# Reshaping an antibody against a glutaredoxin domain

The surface this antibody Fv covers includes a helix bearing hydrophobic and basic side chains, a glycine-rich tail, and a patch where another helix meets a charged loop. It belongs to a glutaredoxin domain-containing protein from Bacillota.

Target sequence: MLEVYIKEGCPYCEKQLEVFKRKNLEYKLYNVSVDPEALKRAREEYKADKVPVVVEDGAVKNIGFGGGG

Starting antibody: VH: EVKLDETGGGLVQPGRPMKLSCVASGFDFDEAYFNWVRQSPEKGLEWVAQINPEEELHETYYSDSVKGRFTISRDDSKSSVYLQMNNLRVEDMGIYYCTGFHGDKQYWGQGTSVTVSS VL: DVVMTQTPLSLPVSLGDQASISCRSSQSFSDFDDSNGLRWYLQKPGQSPKVLIYKVSNRASGVPDRFSGSGSGTDFTLKISRVEAEDLGVYFCSQHHNFRETFGGGTKLEIK

Every structure and outcome here comes from prediction, not measurement. Numbering is sequential along each chain. Antibody residues are marked heavy or light, and the rest are the target's. Each variant is built on and compared with the template, the best design so far.

## 1. Light F32K

What happens when lysine replaces light Phe32, which nestles against Leu39, Arg43 and the Ala48–Val51 loop?

Predicted affinity falls sharply, and no reliable complex emerges. A flexible, charged chain probably cannot reproduce the ring's broad packing.

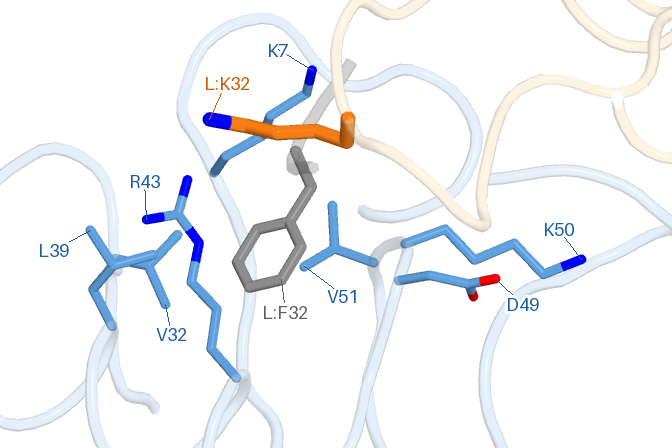
Light F32K overlaid on the template's pose near Leu39, Arg43 and Val51, with the old side chain gray, the new orange and target residues blue. Only one of the repeated predictions is pictured each time, with dashes for its possible hydrogen bonds; the description keeps to bonds found in a majority of the models.

## 2. Heavy Y33I and N52R, light S30R

Heavy Tyr33 rests on Gly66 and Gly67, heavy Asn52 grazes Phe65 and Gly66, and light Ser30 has no lasting contact. How do isoleucine and two arginines fare?

The variant ranks far lower, with no dependable pose. Isoleucine may cover the glycine backbone less well than a flat ring, though either arginine could contribute.

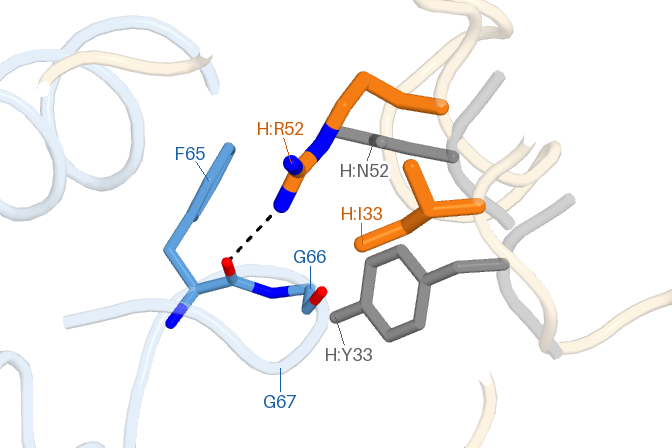
Heavy Y33I and N52R beside Phe65, Gly66 and Gly67.

## 3. Heavy N52D, light H96Y and F99W

Light His96 hydrogen-bonds to Tyr12, while light Phe99 lies against Pro11, Tyr12, Lys15 and Phe65. What if both rings grow and the peripheral heavy Asn52 turns acidic?

Predicted binding is greatly reduced, and the pose is uncertain. Crowding around Tyr12 is one possible cause.

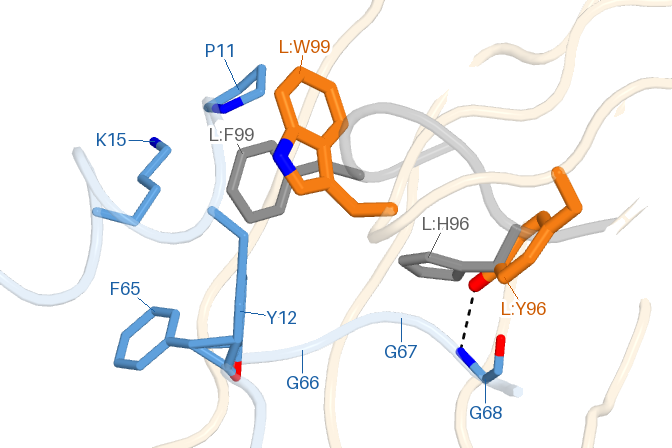
Light F99W and H96Y near Pro11, Tyr12, Lys15 and Phe65.

## 4. Heavy E56Q

Heavy Glu56 leans on Phe65 and hydrogen-bonds to the Gly66 backbone. What does removing its charge do?

The variant ranks higher and becomes the template. Glutamine keeps both contacts, and its neutral amide may be easier to bury there. Elsewhere, heavy Glu59 moves its salt bridge from Arg22 to Lys15, and light Asn98 loses its packing against Pro11.

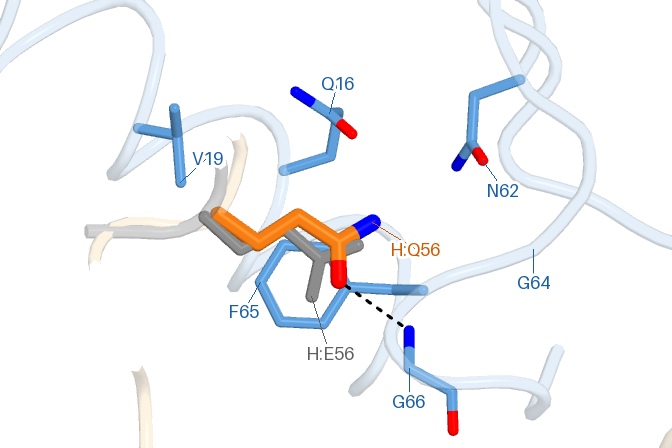
Heavy E56Q beside Gly64, Phe65 and Gly66.

## 5. Heavy Y33R, L57Y and E59K, light S35D

Heavy Tyr33 covers the tail glycines, heavy Leu57 meets Val19 and Arg22, heavy Glu59 pairs with Lys15, and light Ser35 has no steady partner. What comes of swapping all four?

The variant is predicted to bind far more weakly and cannot be placed reliably. Charge reversal opposite Lys15 is a plausible cause, but it is not tested alone.

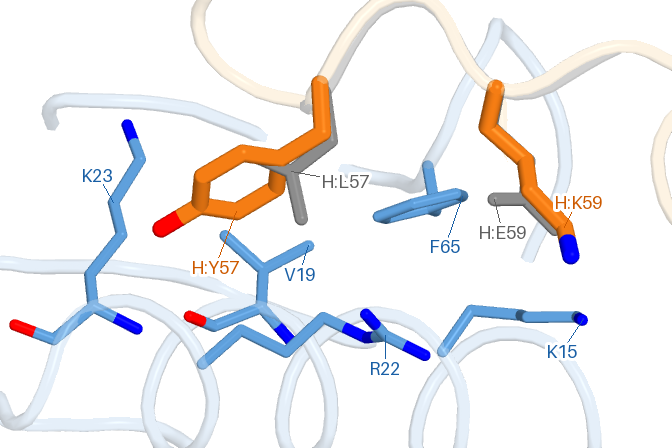
Heavy L57Y and E59K overlaid on the template's pose near Lys15, Val19 and Arg22.

## 6. Heavy Y33L, light D33K and H97F

Light Asp33 skims Lys7 and Gly69, and light His97 skims Tyr12. What if they change along with heavy Tyr33, the ring over Gly66 and Gly67?

This combination underperforms in silico. Heavy Leu33 keeps Gly66 but loses Gly67, suggesting that the ring's breadth matters. Light Lys33 only brushes Asp49, and light Phe97 remains marginal at Tyr12.

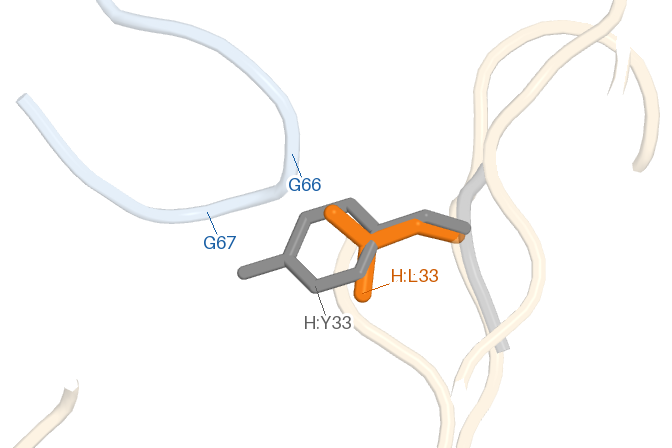
Heavy Y33L next to Gly66 and Gly67.

## 7. Heavy Q50R

Heavy Gln50 hydrogen-bonds to the Gly66 backbone. How does arginine compare?

It ranks far lower and yields no trustworthy pose. Arginine can also donate hydrogen bonds, so its length or charge is the likely difficulty.

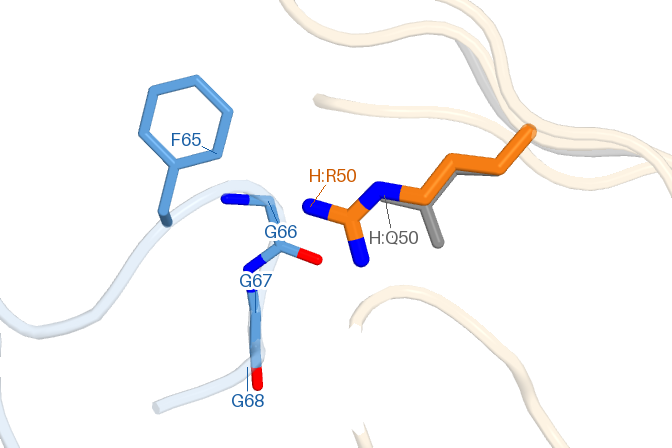
Heavy Q50R overlaid on the template's pose beside Phe65 through Gly68.

## 8. Heavy E55D, light D31N, D33S and H96L

Heavy Glu55 bonds through its backbone to Lys23, and light His96 sits against Tyr12. Light Asp31 grazes Arg43, and light Asp33 grazes Lys7 and Gly69. What follows from replacing them together?

Predicted affinity rises, and all four swaps enter the template. Light Ser33 gains a hydrogen bond to Lys7, while the other new residues make only glancing contacts. Removing two negative charges from a loop near Asp49 may help, though no swap can be credited individually.

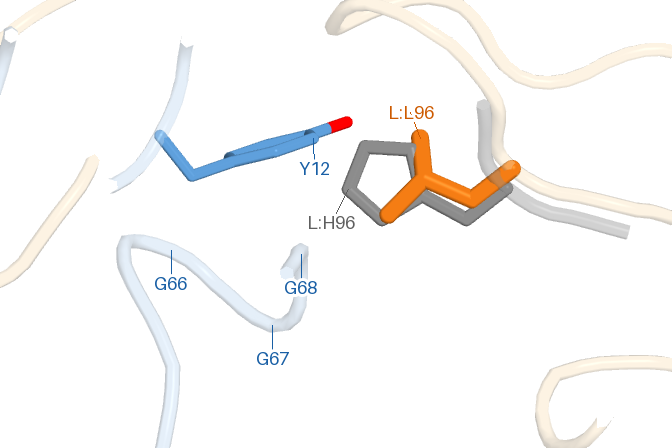
Light H96L near Tyr12 and Gly66 through Gly68.

## 9. Light S35N

Light Ser35 has no persistent target contact. Does asparagine make a difference?

Predicted binding is essentially unchanged, so the template keeps serine. Asparagine finds no steady partner either, which probably explains the tie.

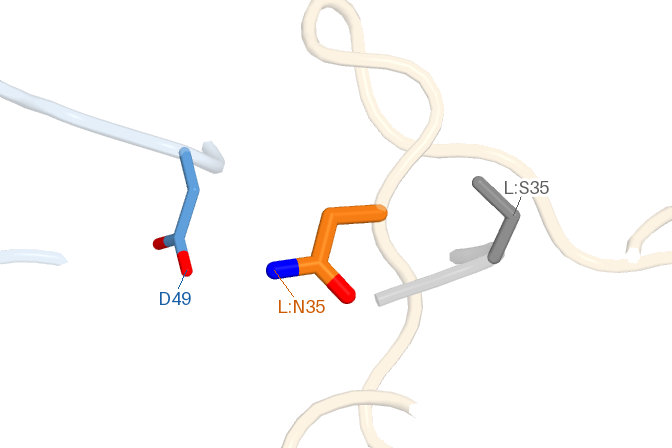
Light S35N near Asp49, with the template overlaid on the variant's pose.

## 10. Light F32Y, H97V and F99M

Light Phe32 occupies the Leu39–Val51 patch, light His97 brushes Tyr12, and light Phe99 contacts Pro11, Tyr12 and Lys15. How do tyrosine, valine and methionine perform?

The variant underperforms by a wide margin in silico. Light Tyr32 leaves the patch and merely grazes Lys7, perhaps because its hydroxyl is hard to bury. Light Met99 meets Tyr12 and Phe65 but loses Pro11 and Lys15. Light Val97 has no steady contact, and heavy Leu57 loses Arg22.

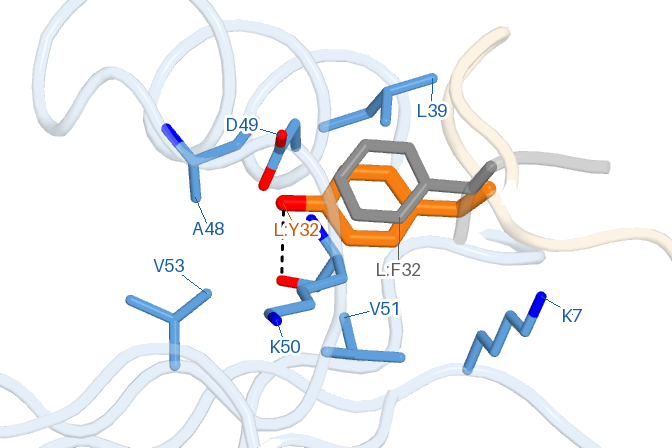
Light F32Y with Lys7, Leu39 and the Ala48–Val51 loop.

## 11. Light F32V, S33I and N36R

Light Ser33 hydrogen-bonds to Lys7, and light Asn36 to the Asp49 backbone. What if both change along with light Phe32 in its patch?

Predicted binding is reduced. Light Val32 shifts to the target's Lys7 and Val32, light Ile33 takes over Ala48 through Lys50, and light Arg36 has no stable partner. The aliphatic pair seems only a partial substitute for the ring and hydrogen bonds.

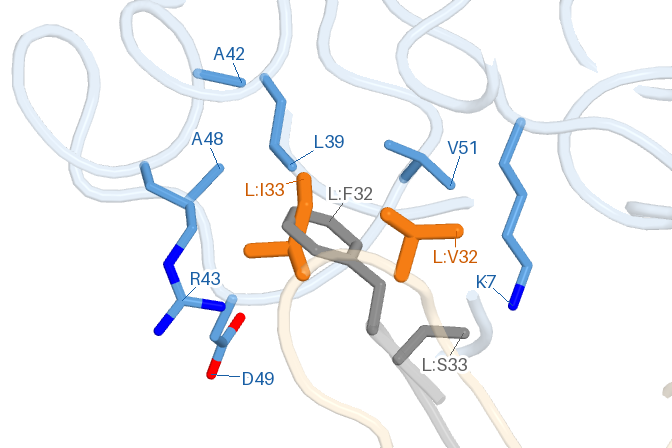
Light F32V and S33I near Lys7, Leu39, Arg43 and Asp49.

## 12. Heavy Y33L and D55W, light L96I and F99I

Heavy Tyr33 and light Phe99 cover the tail glycines and the Tyr12 region, respectively. Heavy Asp55 skims Val19 and Lys23, and light Leu96 skims Tyr12 and the tail. Where does this set of swaps rank?

It ranks far below the template, without a credible pose. Losing two interface rings at once is a likely reason.

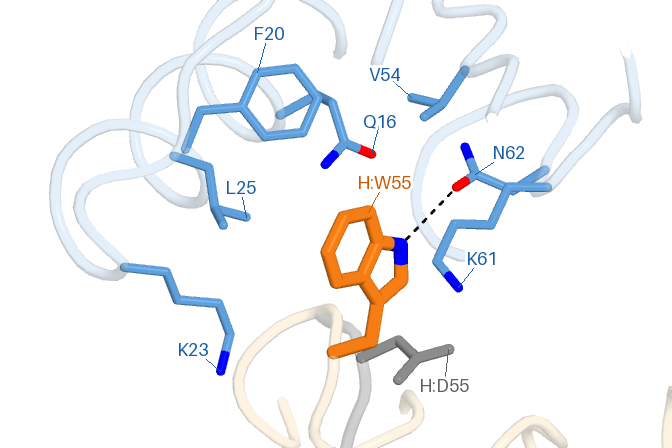
Heavy D55W near Gln16, Phe20 and Lys23.

## 13. Heavy D55W and Q56F, light H97M and F99M

Heavy Gln56 holds Phe65 and Gly66, and light Phe99 holds the Tyr12 region. What if they change together with the loosely engaged heavy Asp55 and light His97?

Predicted affinity drops steeply, leaving the placement unresolved. Phenylalanine's side chain cannot hydrogen-bond to Gly66, which may add to the cost of losing light Phe99.

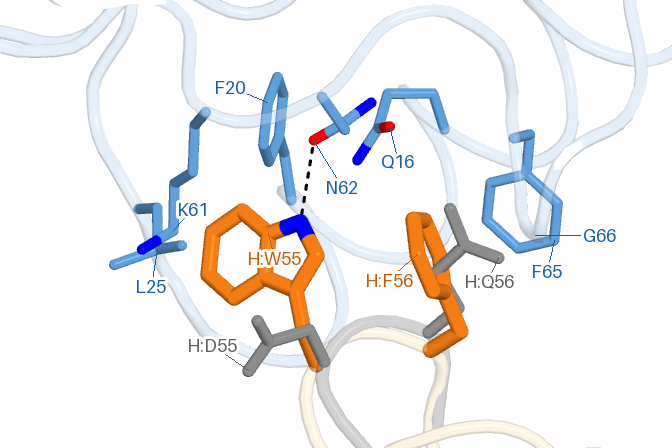
Heavy Q56F and D55W near Phe20, Phe65 and Gly66.

## 14. Heavy Q56I and E59W, light F32Y and F99M

Heavy Gln56 bonds to Gly66, heavy Glu59 pairs with Lys15, and light Phe32 and Phe99 sit by Leu39 and Tyr12, respectively. How does the interface respond to these replacements?

Much weaker binding is predicted, with no convincing pose. Neither new heavy-chain side chain can keep its polar interaction, and both light-chain rings are altered, so several losses may add up.

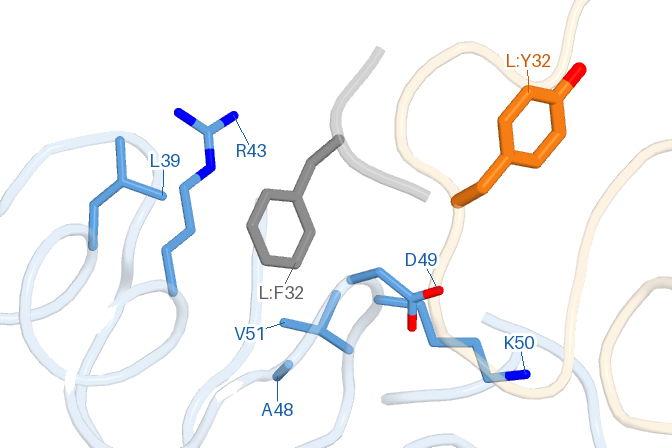
Light F32Y overlaid on the template's pose near Leu39, Arg43 and Val51.

## 15. Heavy G103N

Heavy Gly103, in CDR-H3, makes no sustained target contact. What does adding a side chain do?

The variant ranks far lower. Asparagine makes no sustained contact either, so contacts do not explain the result. The loop may need a backbone shape that glycine adopts more easily.

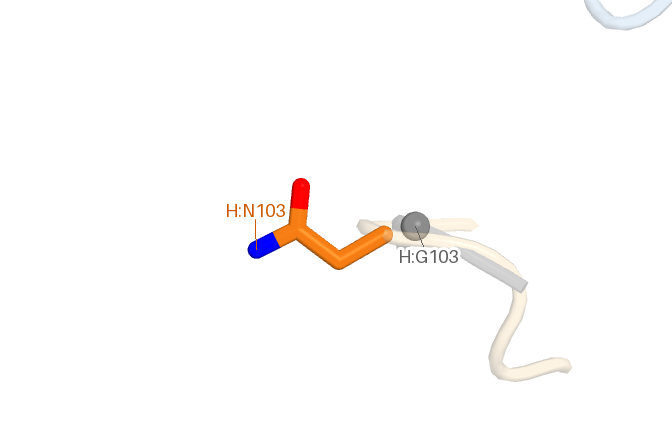
Heavy G103N, with no target residue close enough to draw.

## 16. Heavy F101T and K105V, light S35N

Heavy Phe101, heavy Lys105 and light Ser35 all lack steady target partners. What happens when they change together?

The variant is predicted to bind more tightly and becomes the template. Light Asn35 and Ser33 now press against Asp49, while the new heavy residues still lack steady contacts. Since light S35N alone is neutral, the CDR-H3 swaps probably contribute indirectly, perhaps by adjusting how the loops sit.

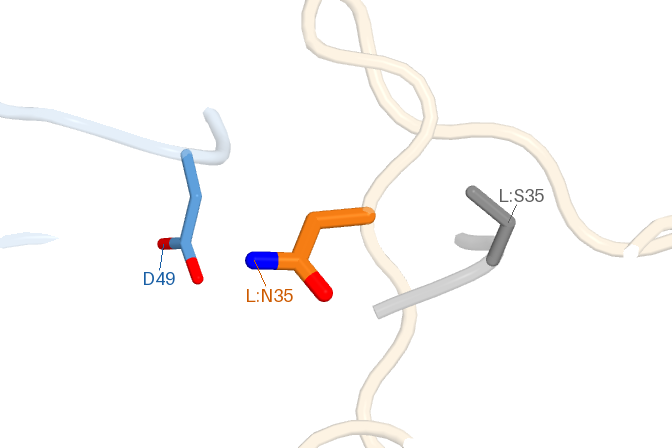
Light S35N beside Asp49, with the earlier template overlaid on the variant's pose.

## 17. Heavy Y33R, E54Y and L57N, light S33T

Heavy Tyr33 lies on the glycines, heavy Glu54 grazes Lys23, heavy Leu57 meets Val19 and Arg22, and light Ser33 bonds to the Asp49 backbone. How do their replacements fare?

Predicted binding is greatly reduced, and no pose is dependable. Putting polar side chains at two packing positions, heavy 33 and 57, is a plausible cause.

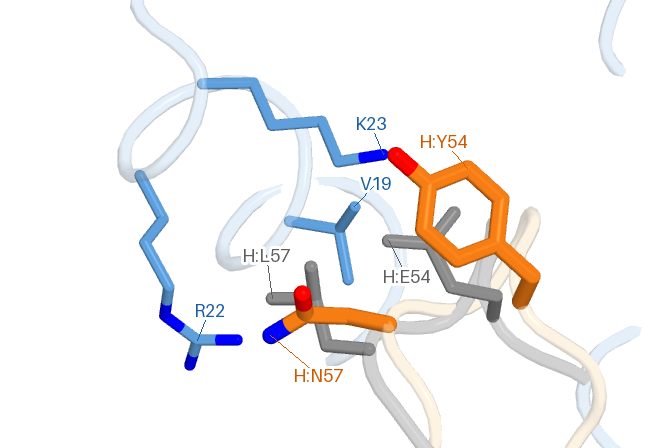
Heavy L57N and E54Y near Val19, Arg22 and Lys23.

## What does this target want from a binder?

Variant 16 is the best design and ranks far above the start. It carries heavy E55D, E56Q, F101T and K105V, with light D31N, D33S, S35N and H96L.

Final antibody: VH: EVKLDETGGGLVQPGRPMKLSCVASGFDFDEAYFNWVRQSPEKGLEWVAQINPEDQLHETYYSDSVKGRFTISRDDSKSSVYLQMNNLRVEDMGIYYCTGTHGDVQYWGQGTSVTVSS VL: DVVMTQTPLSLPVSLGDQASISCRSSQSFSNFSDNNGLRWYLQKPGQSPKVLIYKVSNRASGVPDRFSGSGSGTDFTLKISRVEAEDLGVYFCSQLHNFRETFGGGTKLEIK

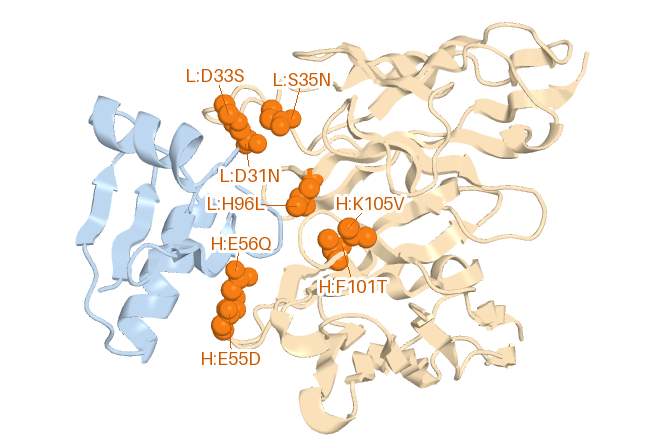
The final complex, with the target pale blue, the antibody pale orange and side chains that differ from the start as orange spheres.

The predictions favor three aromatic anchors: light Phe32 between Leu39, Arg43 and Val51, light Phe99 against Pro11, Tyr12 and Lys15, and heavy Tyr33 across Gly66 and Gly67. Of these, only light Phe32 is tested by a lone swap.

Around them, the models favor neutral amides at heavy 50 and 56 for the Gly66 backbone, leucine at heavy 57 against Val19 and Arg22, and an acid at heavy 59 facing Lys15. Asp49 is met by small, neutral polar residues at light 31, 33 and 35 and a salt bridge from light Lys55.

The predictions argue against lysine at light 32, arginine at heavy 50 and asparagine in place of heavy Gly103. Every variant that alters an aromatic anchor also ranks lower, even when the replacement is another ring.